A binder for this archaeal 4'-phosphopantetheinyl transferase domain-containing protein faces a chemically mixed surface. Basic and acidic side chains lie among nonpolar groups and glycine-rich loops, and any polar group covered at the interface must be compensated for the water it loses. All structures and binding outcomes described here are computational predictions, not measurements from an assay.

The target sequence is: MLHNASKIVSSQKSFTIHFVEHSAHSEDTNNPPLLDPKIMASRSPKRRLHHISGRHALSKISQSRDGDTLQIVPDMGGCLVRDGRIFARCSISHSDYGAVAVVAPSDMPVGVDLEPRNRKVSQGAFNLILNEEEQNDVHDEHSRLRIWMSKEAISKALGIGMSISKDITHDGKSWTAMGSRWSINSHDVKISDVDHIAVIASRITEET

The starting minibinder, of 70 residues, is: MDVDKILEEIAKRLNGEIFELDYDDEGERYTLIFQIKGTNIYIQIDATIIPDGDDEKVKIEINVYEQPKQ

Predicted structure:
Amino acid sequence: MLHNASKIVSSQKSFTIHFVEHSAHSEDTNNPPLLDPKIMASRSPKRRLHHISGRHALSKISQSRDGDTLQIVPDMGGCLVRDGRIFARCSISHSDYGAVAVVAPSDMPVGVDLEPRNRKVSQGAFNLILNEEEQNDVHDEHSRLRIWMSKEAISKALGIGMSISKDITHDGKSWTAMGSRWSINSHDVKISDVDHIAVIASRITEET
Amino acid sequence: MDVDKILEEIAKRLNGEIFELDYDDEGERYTLIFQIKGTNIYIQIDATIIPDGDDEKVKIEINVYEQPKQ
Repeated sequence: MLHNASKIVSSQKSFTIHFVEHSAHSEDTNNPPLLDPKIMASRSPKRRLHHISGRHALSKISQSRDGDTLQIVPDMGGCLVRDGRIFARCSISHSDYGAVAVVAPSDMPVGVDLEPRNRKVSQGAFNLILNEEEQNDVHDEHSRLRIWMSKEAISKALGIGMSISKDITHDGKSWTAMGSRWSINSHDVKISDVDHIAVIASRITEET
Repeated sequence: MDVDKILEEIAKRLNGEIFELDYDDEGERYTLIFQIKGTNIYIQIDATIIPDGDDEKVKIEINVYEQPKQ
């Protein structure tokens, strides 16, 4: 009788990341591909600035061109589409100071969250996203922020939002959500002299 | 439509302390999470802008949580 071996999970694929300061742009001189005309015409100045910065960051790393679109697809997250086909996966996040974009191969869902490093997460707000087992663990403020950001990044990679946050869990080895395993990578970055962290989630492809 | 301003106004009128007001640029999904000050009540609002011909509509989901006292 053969024992089942542990599944080997590996990801041989990588993602690209780029950061942009909000203060570095003039709207007149920066028309990245993938700007949404409705956002530019009808949203608040802050929303437009964040949108421009995010799409600028994305355009630097995505090889996007005229006619490409960015679509959120349920269970697939951010998708860059050319001629009706997904050619890359992506995610964008922003703070009051700047934006980040991540691009990955078309078969690797990704999500990103960007926060000032000193952001506080109250215990009450943190408990909203935890299941009972997670609530029994000891969490300092740094750990609370990182767990929050990891769940946010995974939820963005799934295109669903934080409604599933209690089902995004860590078992001591890896993150699990929606029947998949997820890798978390962190980047420290200074934007406009403010320390930030970016947390990137990517789905681990299992080949068995 | 300025969904972010609408969400801020909702939190303000409910005497809320905003924990999260974020917008997912790629899908134009807004998430507001706030605590009604002086209570253990937390509210999460998820708002998605959906094209509707020449216009827009907003799908809103609201979840209300009462945290246990510990």

Each candidate is compared with the template, the best design so far, which is initially this minibinder. Mutations always refer to the binder.

## Candidate 1: position 26

The Glu26 to Ile variant is predicted to engage the target more strongly than the template does. In this binder loop, glutamate hydrogen-bonds to target Ser91 and the Ile92 backbone, but also lies against nonpolar Leu70 and Ile72. Isoleucine gives up those bonds and nestles among target Ile72, Pro74, Gly78, Cys90, Ser91 and Ile92. This largely nonpolar patch probably accommodates a hydrocarbon more readily than a carboxylate. The mutation is carried forward.

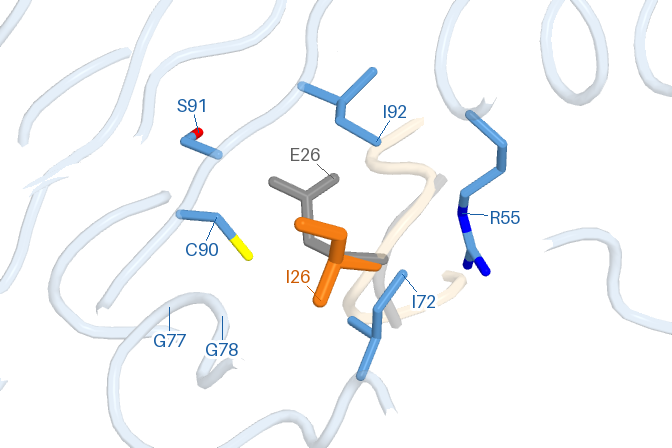
Glu26 to Ile, with the old side chain gray, the new one orange and target residues, including Ile72, Cys90 and Ile92, blue. Each close-up shows one of several predicted models, with close polar atoms joined by dashes; the description keeps to bonds found in a majority of the models.

## Candidate 2: positions 21, 26 and 55

Should Leu21 to Lys, Ile26 to Leu and Asp55 to Gly be made, recognition of the target is expected to deteriorate. Leucine retains much of the nonpolar patch, but the new lysine approaches target Lys46, and glycine loses a marginal contact with target Lys38. Charge repulsion, altered fit or a more flexible fourth strand could each contribute. The template is retained.

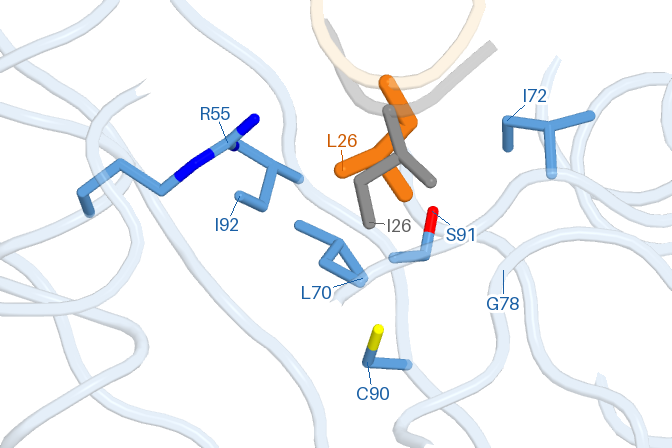
Ile26 to Leu beside target Leu70, Ile72, Cys90 and Ile92.

## Candidate 3: position 19

The computed binding call for Phe19 to Leu is essentially no change. On the first strand, phenylalanine rests against target Ser122 and Ala125, which leucine only grazes. The aromatic ring therefore seems dispensable, although the mutation is not adopted here.

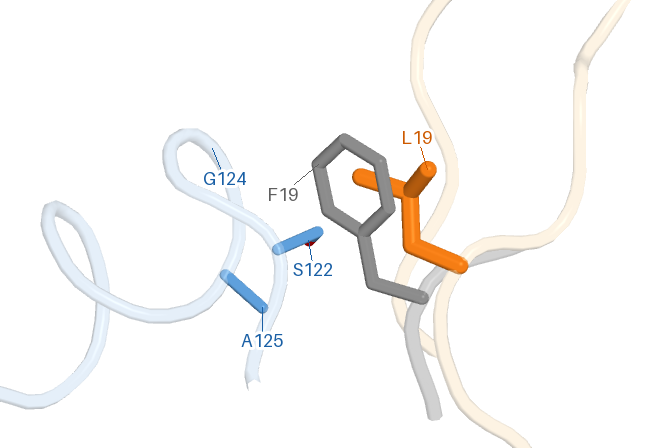
Phe19 to Leu near target Ser122, Gly124 and Ala125.

## Candidate 4: position 44

The Gln44 to Ile variant shows roughly unchanged predicted binding. This third-strand glutamine touches target Met162 and hydrogen-bonds to its backbone, whereas isoleucine meets target Leu128. The new hydrophobic contact may offset the lost bond, and the template stands.

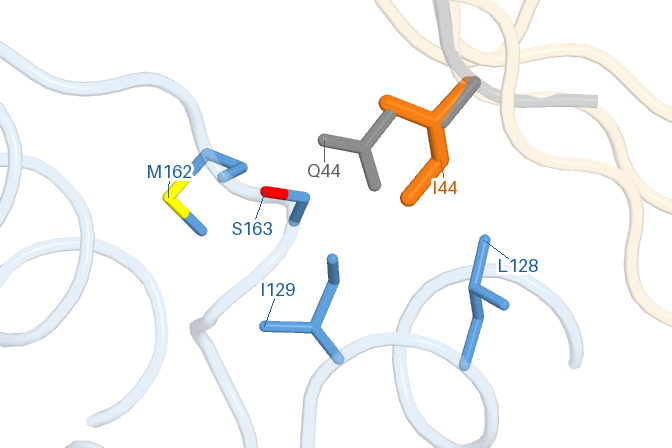
Gln44 to Ile with target Leu128 and Met162.

## Candidate 5: position 54

The Asp54 to Leu variant is modelled as engaging the target about as strongly as the template does. Either side chain at this loop position merely brushes target Lys38, which probably explains why removing the charge matters so little. The mutation is not kept.

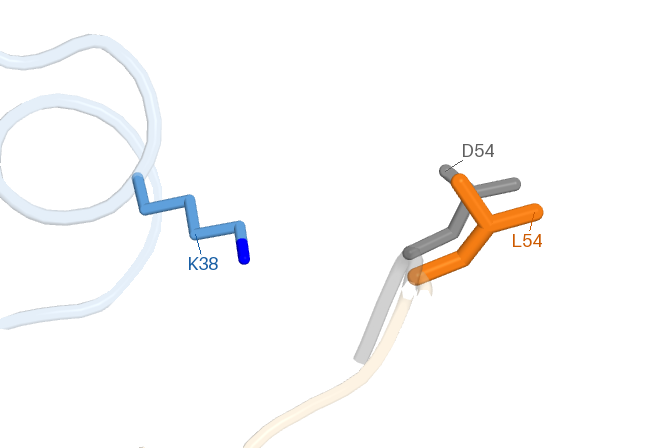
Asp54 to Leu near target Lys38.

## Candidate 6: positions 28, 44 and 49

Should Glu28 to Arg, Gln44 to Met and Ile49 to Val be combined, recognition is predicted to improve. On the second strand, glutamate pairs with target Arg43 but sits close to the like charge of target Asp36; arginine forms a salt bridge with Asp36 instead. Methionine stays against target Met162 without the backbone hydrogen bond, and valine loses steady contact with Arg43. Relief of repulsion is a plausible cause, although no mutation is isolated. All three enter the template.

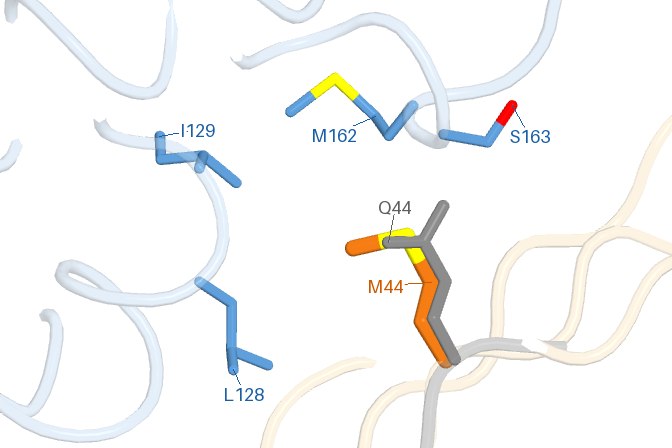
Gln44 to Met with target Leu128, Ile129, Met162 and Ser163.

## Candidate 7: positions 20, 24 and 42

For Glu20 to His, Asp24 to Tyr and Tyr42 to Leu, the predicted result is a loss of binding. Histidine replaces the salt bridge to target Arg119 with a hydrogen bond, and both it and the new tyrosine bond to target Glu152. Leucine keeps contact with target Gly124 but no longer reaches Leu128. That lost packing may outweigh the new polar contacts, though the effects cannot be separated. None of these mutations is kept.

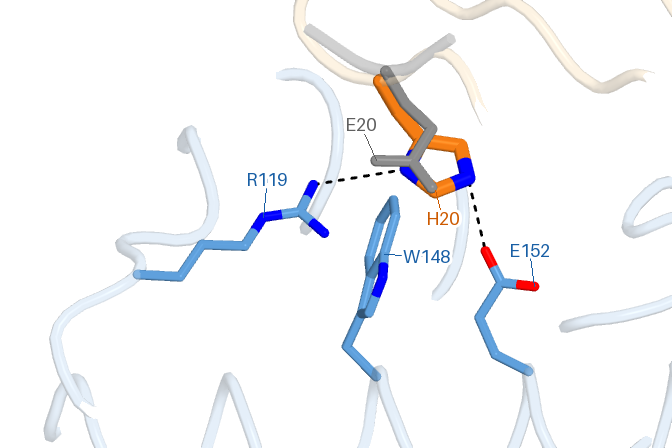
Glu20 to His among target Arg119, Trp148 and Glu152.

## Candidate 8: position 20

The Glu20 to Tyr variant shows about the same computed binding as the template, which remains in place. Glutamate is attracted to target Arg119 but lies near target Glu115 and Glu152. Tyrosine forfeits the salt bridge, stays against target Trp148 and hydrogen-bonds to Glu152. Losing both attraction and repulsion appears to be an even trade.

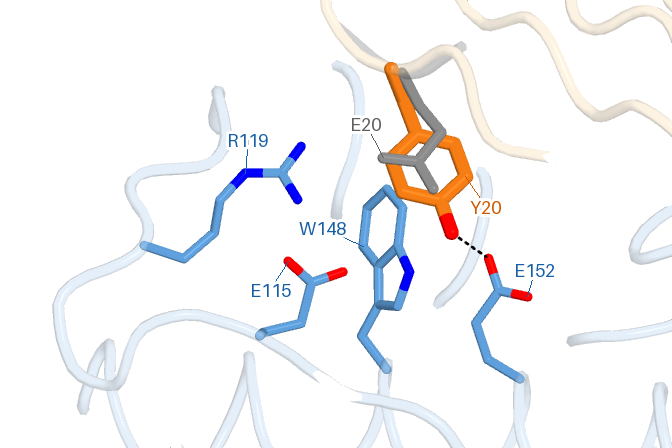
Glu20 to Tyr among target Glu115, Arg119, Trp148 and Glu152.

## Candidate 9: positions 22, 23 and 56

The variant carrying Asp22 to Asn, Tyr23 to Trp and Glu56 to Met is predicted to engage the target about as strongly as the template does. Asparagine turns a like-charge approach to target Glu152 into a hydrogen bond. Tryptophan extends beyond target Arg47 to Ile39, His50, His51 and His94, while methionine remains against target Lys38. However, binder Arg28 loses its salt bridge and binder Ile26 some packing, perhaps cancelling any benefit. The template is unchanged.

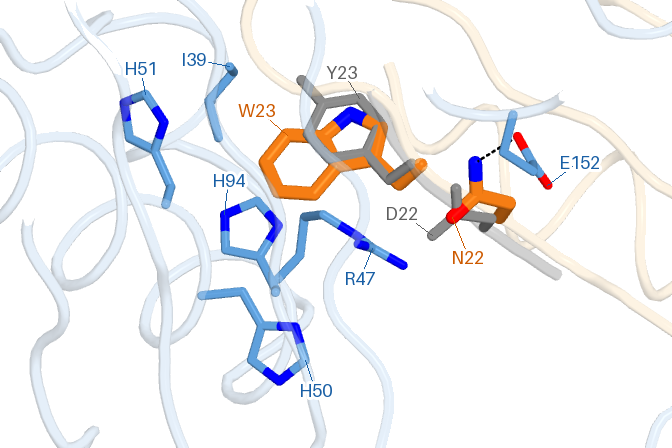
Tyr23 to Trp and Asp22 to Asn with target Arg47, His51, His94 and Glu152.

## Candidate 10: positions 19, 20 and 46

With Phe19 to Leu, Glu20 to Asp and Asp46 to Ile, recognition is expected to improve. Leucine maintains contact with target Ala125. The shorter aspartate keeps the bridge to target Arg119 and is no longer close to target Glu115. On the third strand, isoleucine exchanges hydrogen bonds to the backbone of target Met162 and Ser163 for packing against Ser163. Since Phe19 to Leu is neutral on an earlier template, reduced repulsion at position 20 or easier desolvation at 46 seems the likelier cause. All three mutations are carried forward.

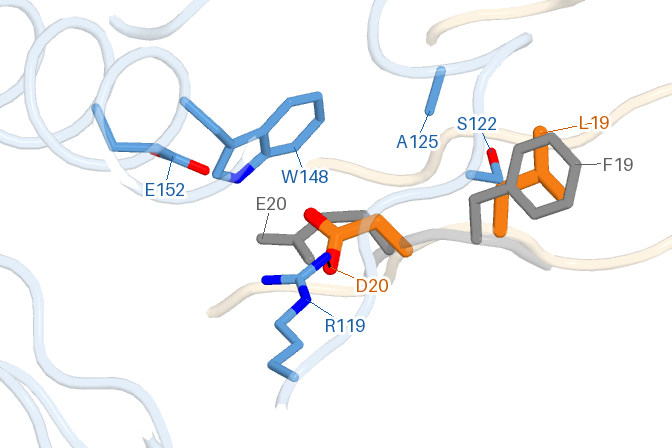
Glu20 to Asp and Phe19 to Leu with target Arg119, Ala125, Trp148 and Glu152.

## Candidate 11: positions 6, 43 and 46

The computed call for Ile6 to Met, Ile43 to Val and Ile46 to Glu is no appreciable change in binding. Positions 6 and 43 make no lasting target contact before or after mutation. Glutamate trades the contact with target Ser163 for one with Gly161 and a hydrogen bond to the Met162 backbone, suggesting that position 46 need not be hydrophobic. The template stands.

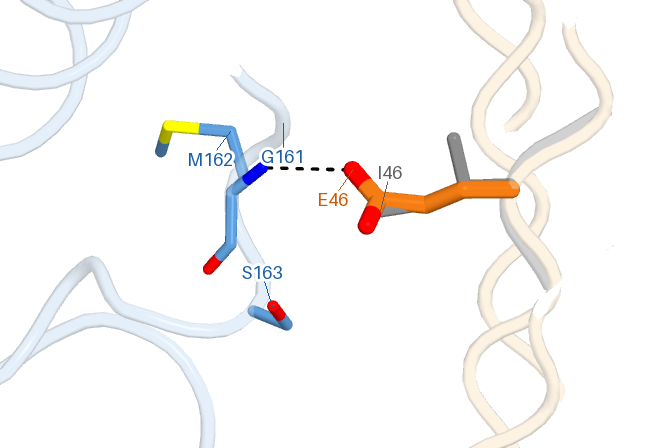
Ile46 to Glu beside target Gly161, Met162 and Ser163.

## Candidate 12: positions 26, 29 and 33

The variant with Ile26 to Trp, Arg29 to Val and Ile33 to Leu shows far poorer predicted binding. Tryptophan still occupies the nonpolar patch, but the binder shifts on the target. On the second strand, valine loses arginine's hydrogen bond to the target Gly159 backbone and scarcely reaches Ile160 and Gly161, while leucine leaves target Trp148 for Ala125 and Leu128. Excess bulk at position 26 may displace the binder, though the lost strand contacts could equally be responsible. The candidate is set aside.

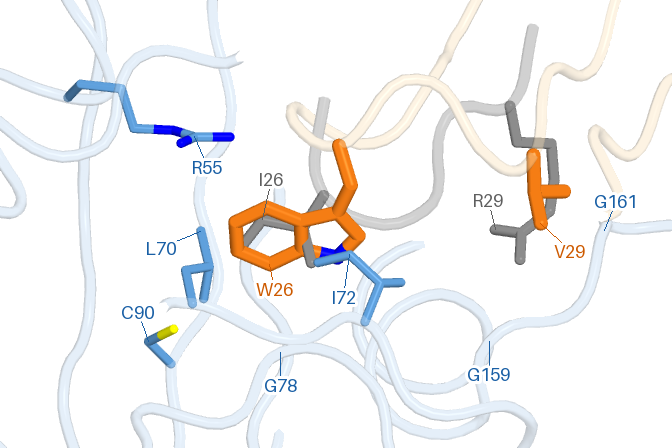
Ile26 to Trp and Arg29 to Val with target Ile72, Cys90, Gly159 and Gly161.

## Candidate 13: positions 2, 21 and 24

With Asp2 to Asn, Leu21 to Ile and Asp24 to Ala, the binder is modelled as engaging the target about as strongly as before. Contacts from position 2 to target Ser44 and from position 24 to target Lys156 become marginal, as that from position 21 to target Arg47 already is. These interactions seem to contribute little, and the template is retained.

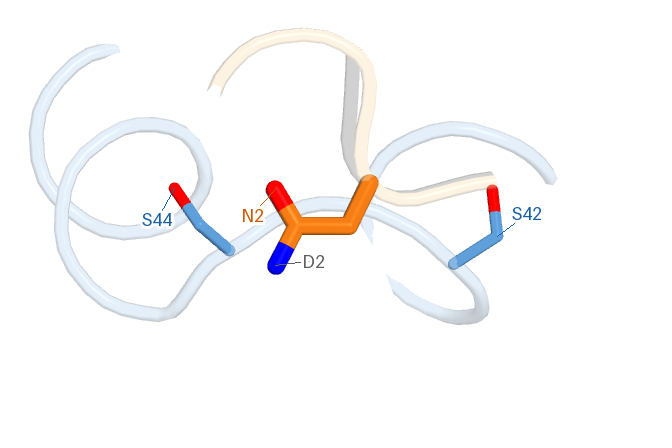
Asp2 to Asn near target Ser42 and Ser44.

## Candidate 14: positions 20, 26 and 29

Should Asp20 to Trp, Ile26 to Val and Arg29 to Met be made, recognition is predicted to continue largely unaltered. Tryptophan replaces the salt bridge with packing across target Arg119, Val121 and Trp148. Valine meets target Leu70, Ile72 and Ile92, and methionine still covers target Ile160 and Gly161 without bonding to Gly159. Nonpolar contact may thus substitute for the lost polar interactions. The mutations are not adopted.

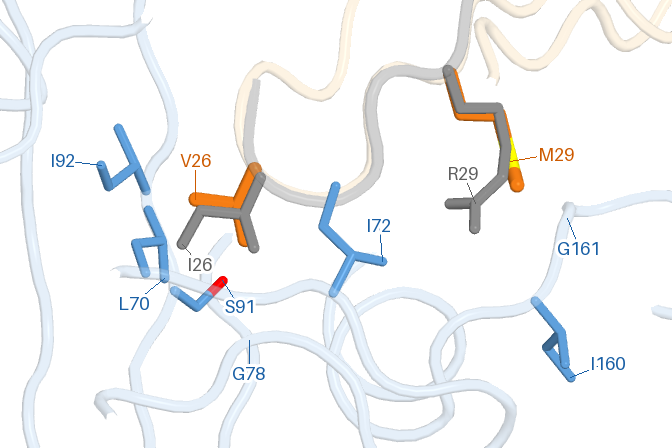
Ile26 to Val and Arg29 to Met with target Ile72, Ile92, Ile160 and Gly161.

## Candidate 15: positions 25, 53 and 54

For Asp25 to Val, Gly53 to Tyr and Asp54 to Leu, the prediction is a large loss of binding. The loop residue Asp25 of the binder hydrogen-bonds to target His51 and forms a salt bridge with Arg55; valine does neither, resting instead against target Ile92 and His94. Positions 53 and 54 lose only glancing contacts with target Lys38, and Asp54 to Leu alone is neutral on an earlier template. Removal of Asp25 is therefore the likeliest cause, although replacing a loop glycine could also strain the binder. The template stands.

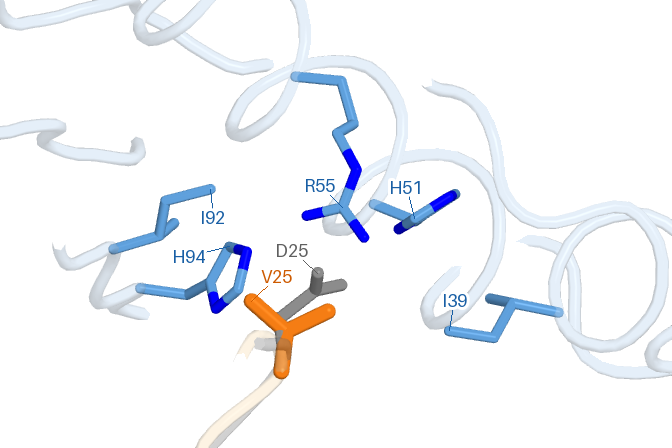
Asp25 to Val among target His51, Arg55, Ile92 and His94.

## Candidate 16: positions 20, 33 and 56

The variant with Asp20 to Glu, Ile33 to Leu and Glu56 to Asp shows poorer computed binding. The longer acid at position 20 again approaches target Glu115, and leucine again abandons target Trp148. On the fourth strand, aspartate pairs with target Lys38 in place of Arg43. Renewed repulsion and lost packing are both plausible causes, but neither is isolated. The mutations are not kept.

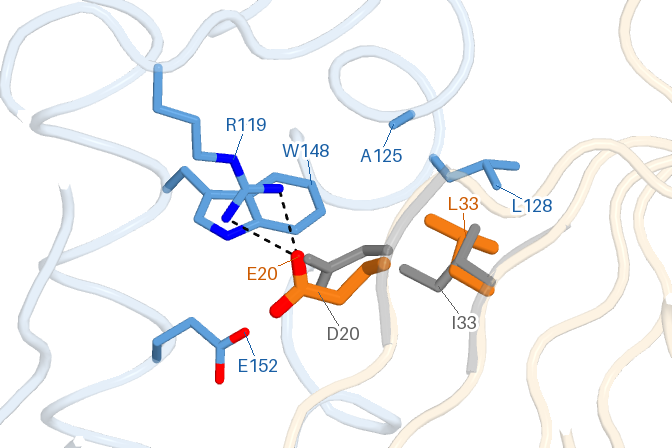
Asp20 to Glu and Ile33 to Leu with target Arg119, Leu128, Trp148 and Glu152.

## The resulting design and its interface

Candidate 10 is the best design overall and is predicted to bind far better than the starting minibinder. It carries Phe19 to Leu, Glu20 to Asp, Glu26 to Ile, Glu28 to Arg, Gln44 to Met, Asp46 to Ile and Ile49 to Val.

Its sequence is: MDVDKILEEIAKRLNGEILDLDYDDIGRRYTLIFQIKGTNIYIMIIATVIPDGDDEKVKIEINVYEQPKQ

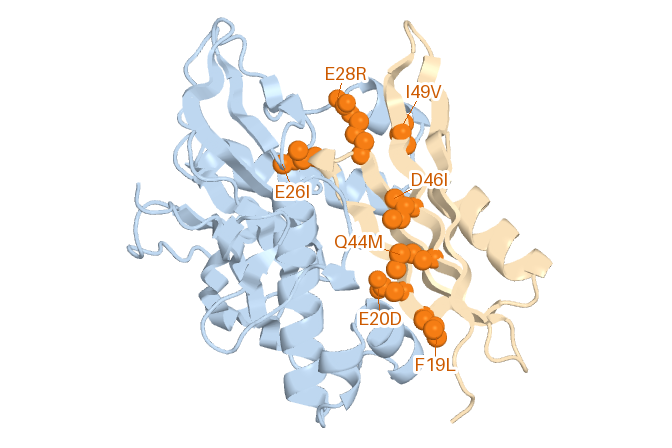
The final complex, with the target pale blue, the binder pale orange and side chains that differ from the start as orange spheres.

The predictions favor a binder loop that places an acid beside an aliphatic residue: Asp25 facing target His51 and Arg55, and Ile26 against target Ile72, Cys90 and Ile92. Isoleucine here is the only gain traced to a single mutation. Valine appears tolerated, whereas leucine and tryptophan occur only in poorer combinations.

Along the binder's strands, the favored designs keep Ile33 against target Trp148, Tyr42 against target Leu128, and a long side chain at position 29 over target Ile160 and Gly161, although this evidence comes from combined mutations. Binder position 20 accepts an acid or a large aromatic residue, with aspartate apparently preferable to glutamate. Binder positions 19, 44 and 46 are permissive, and Arg28, though part of an improved candidate, does not keep its salt bridge in the final complex.

The predictions argue against removing the Asp25 carboxylate, placing a bulky ring at position 26, withdrawing the packing of positions 29, 33 and 42, or bringing like charges near target Lys46 and Glu115.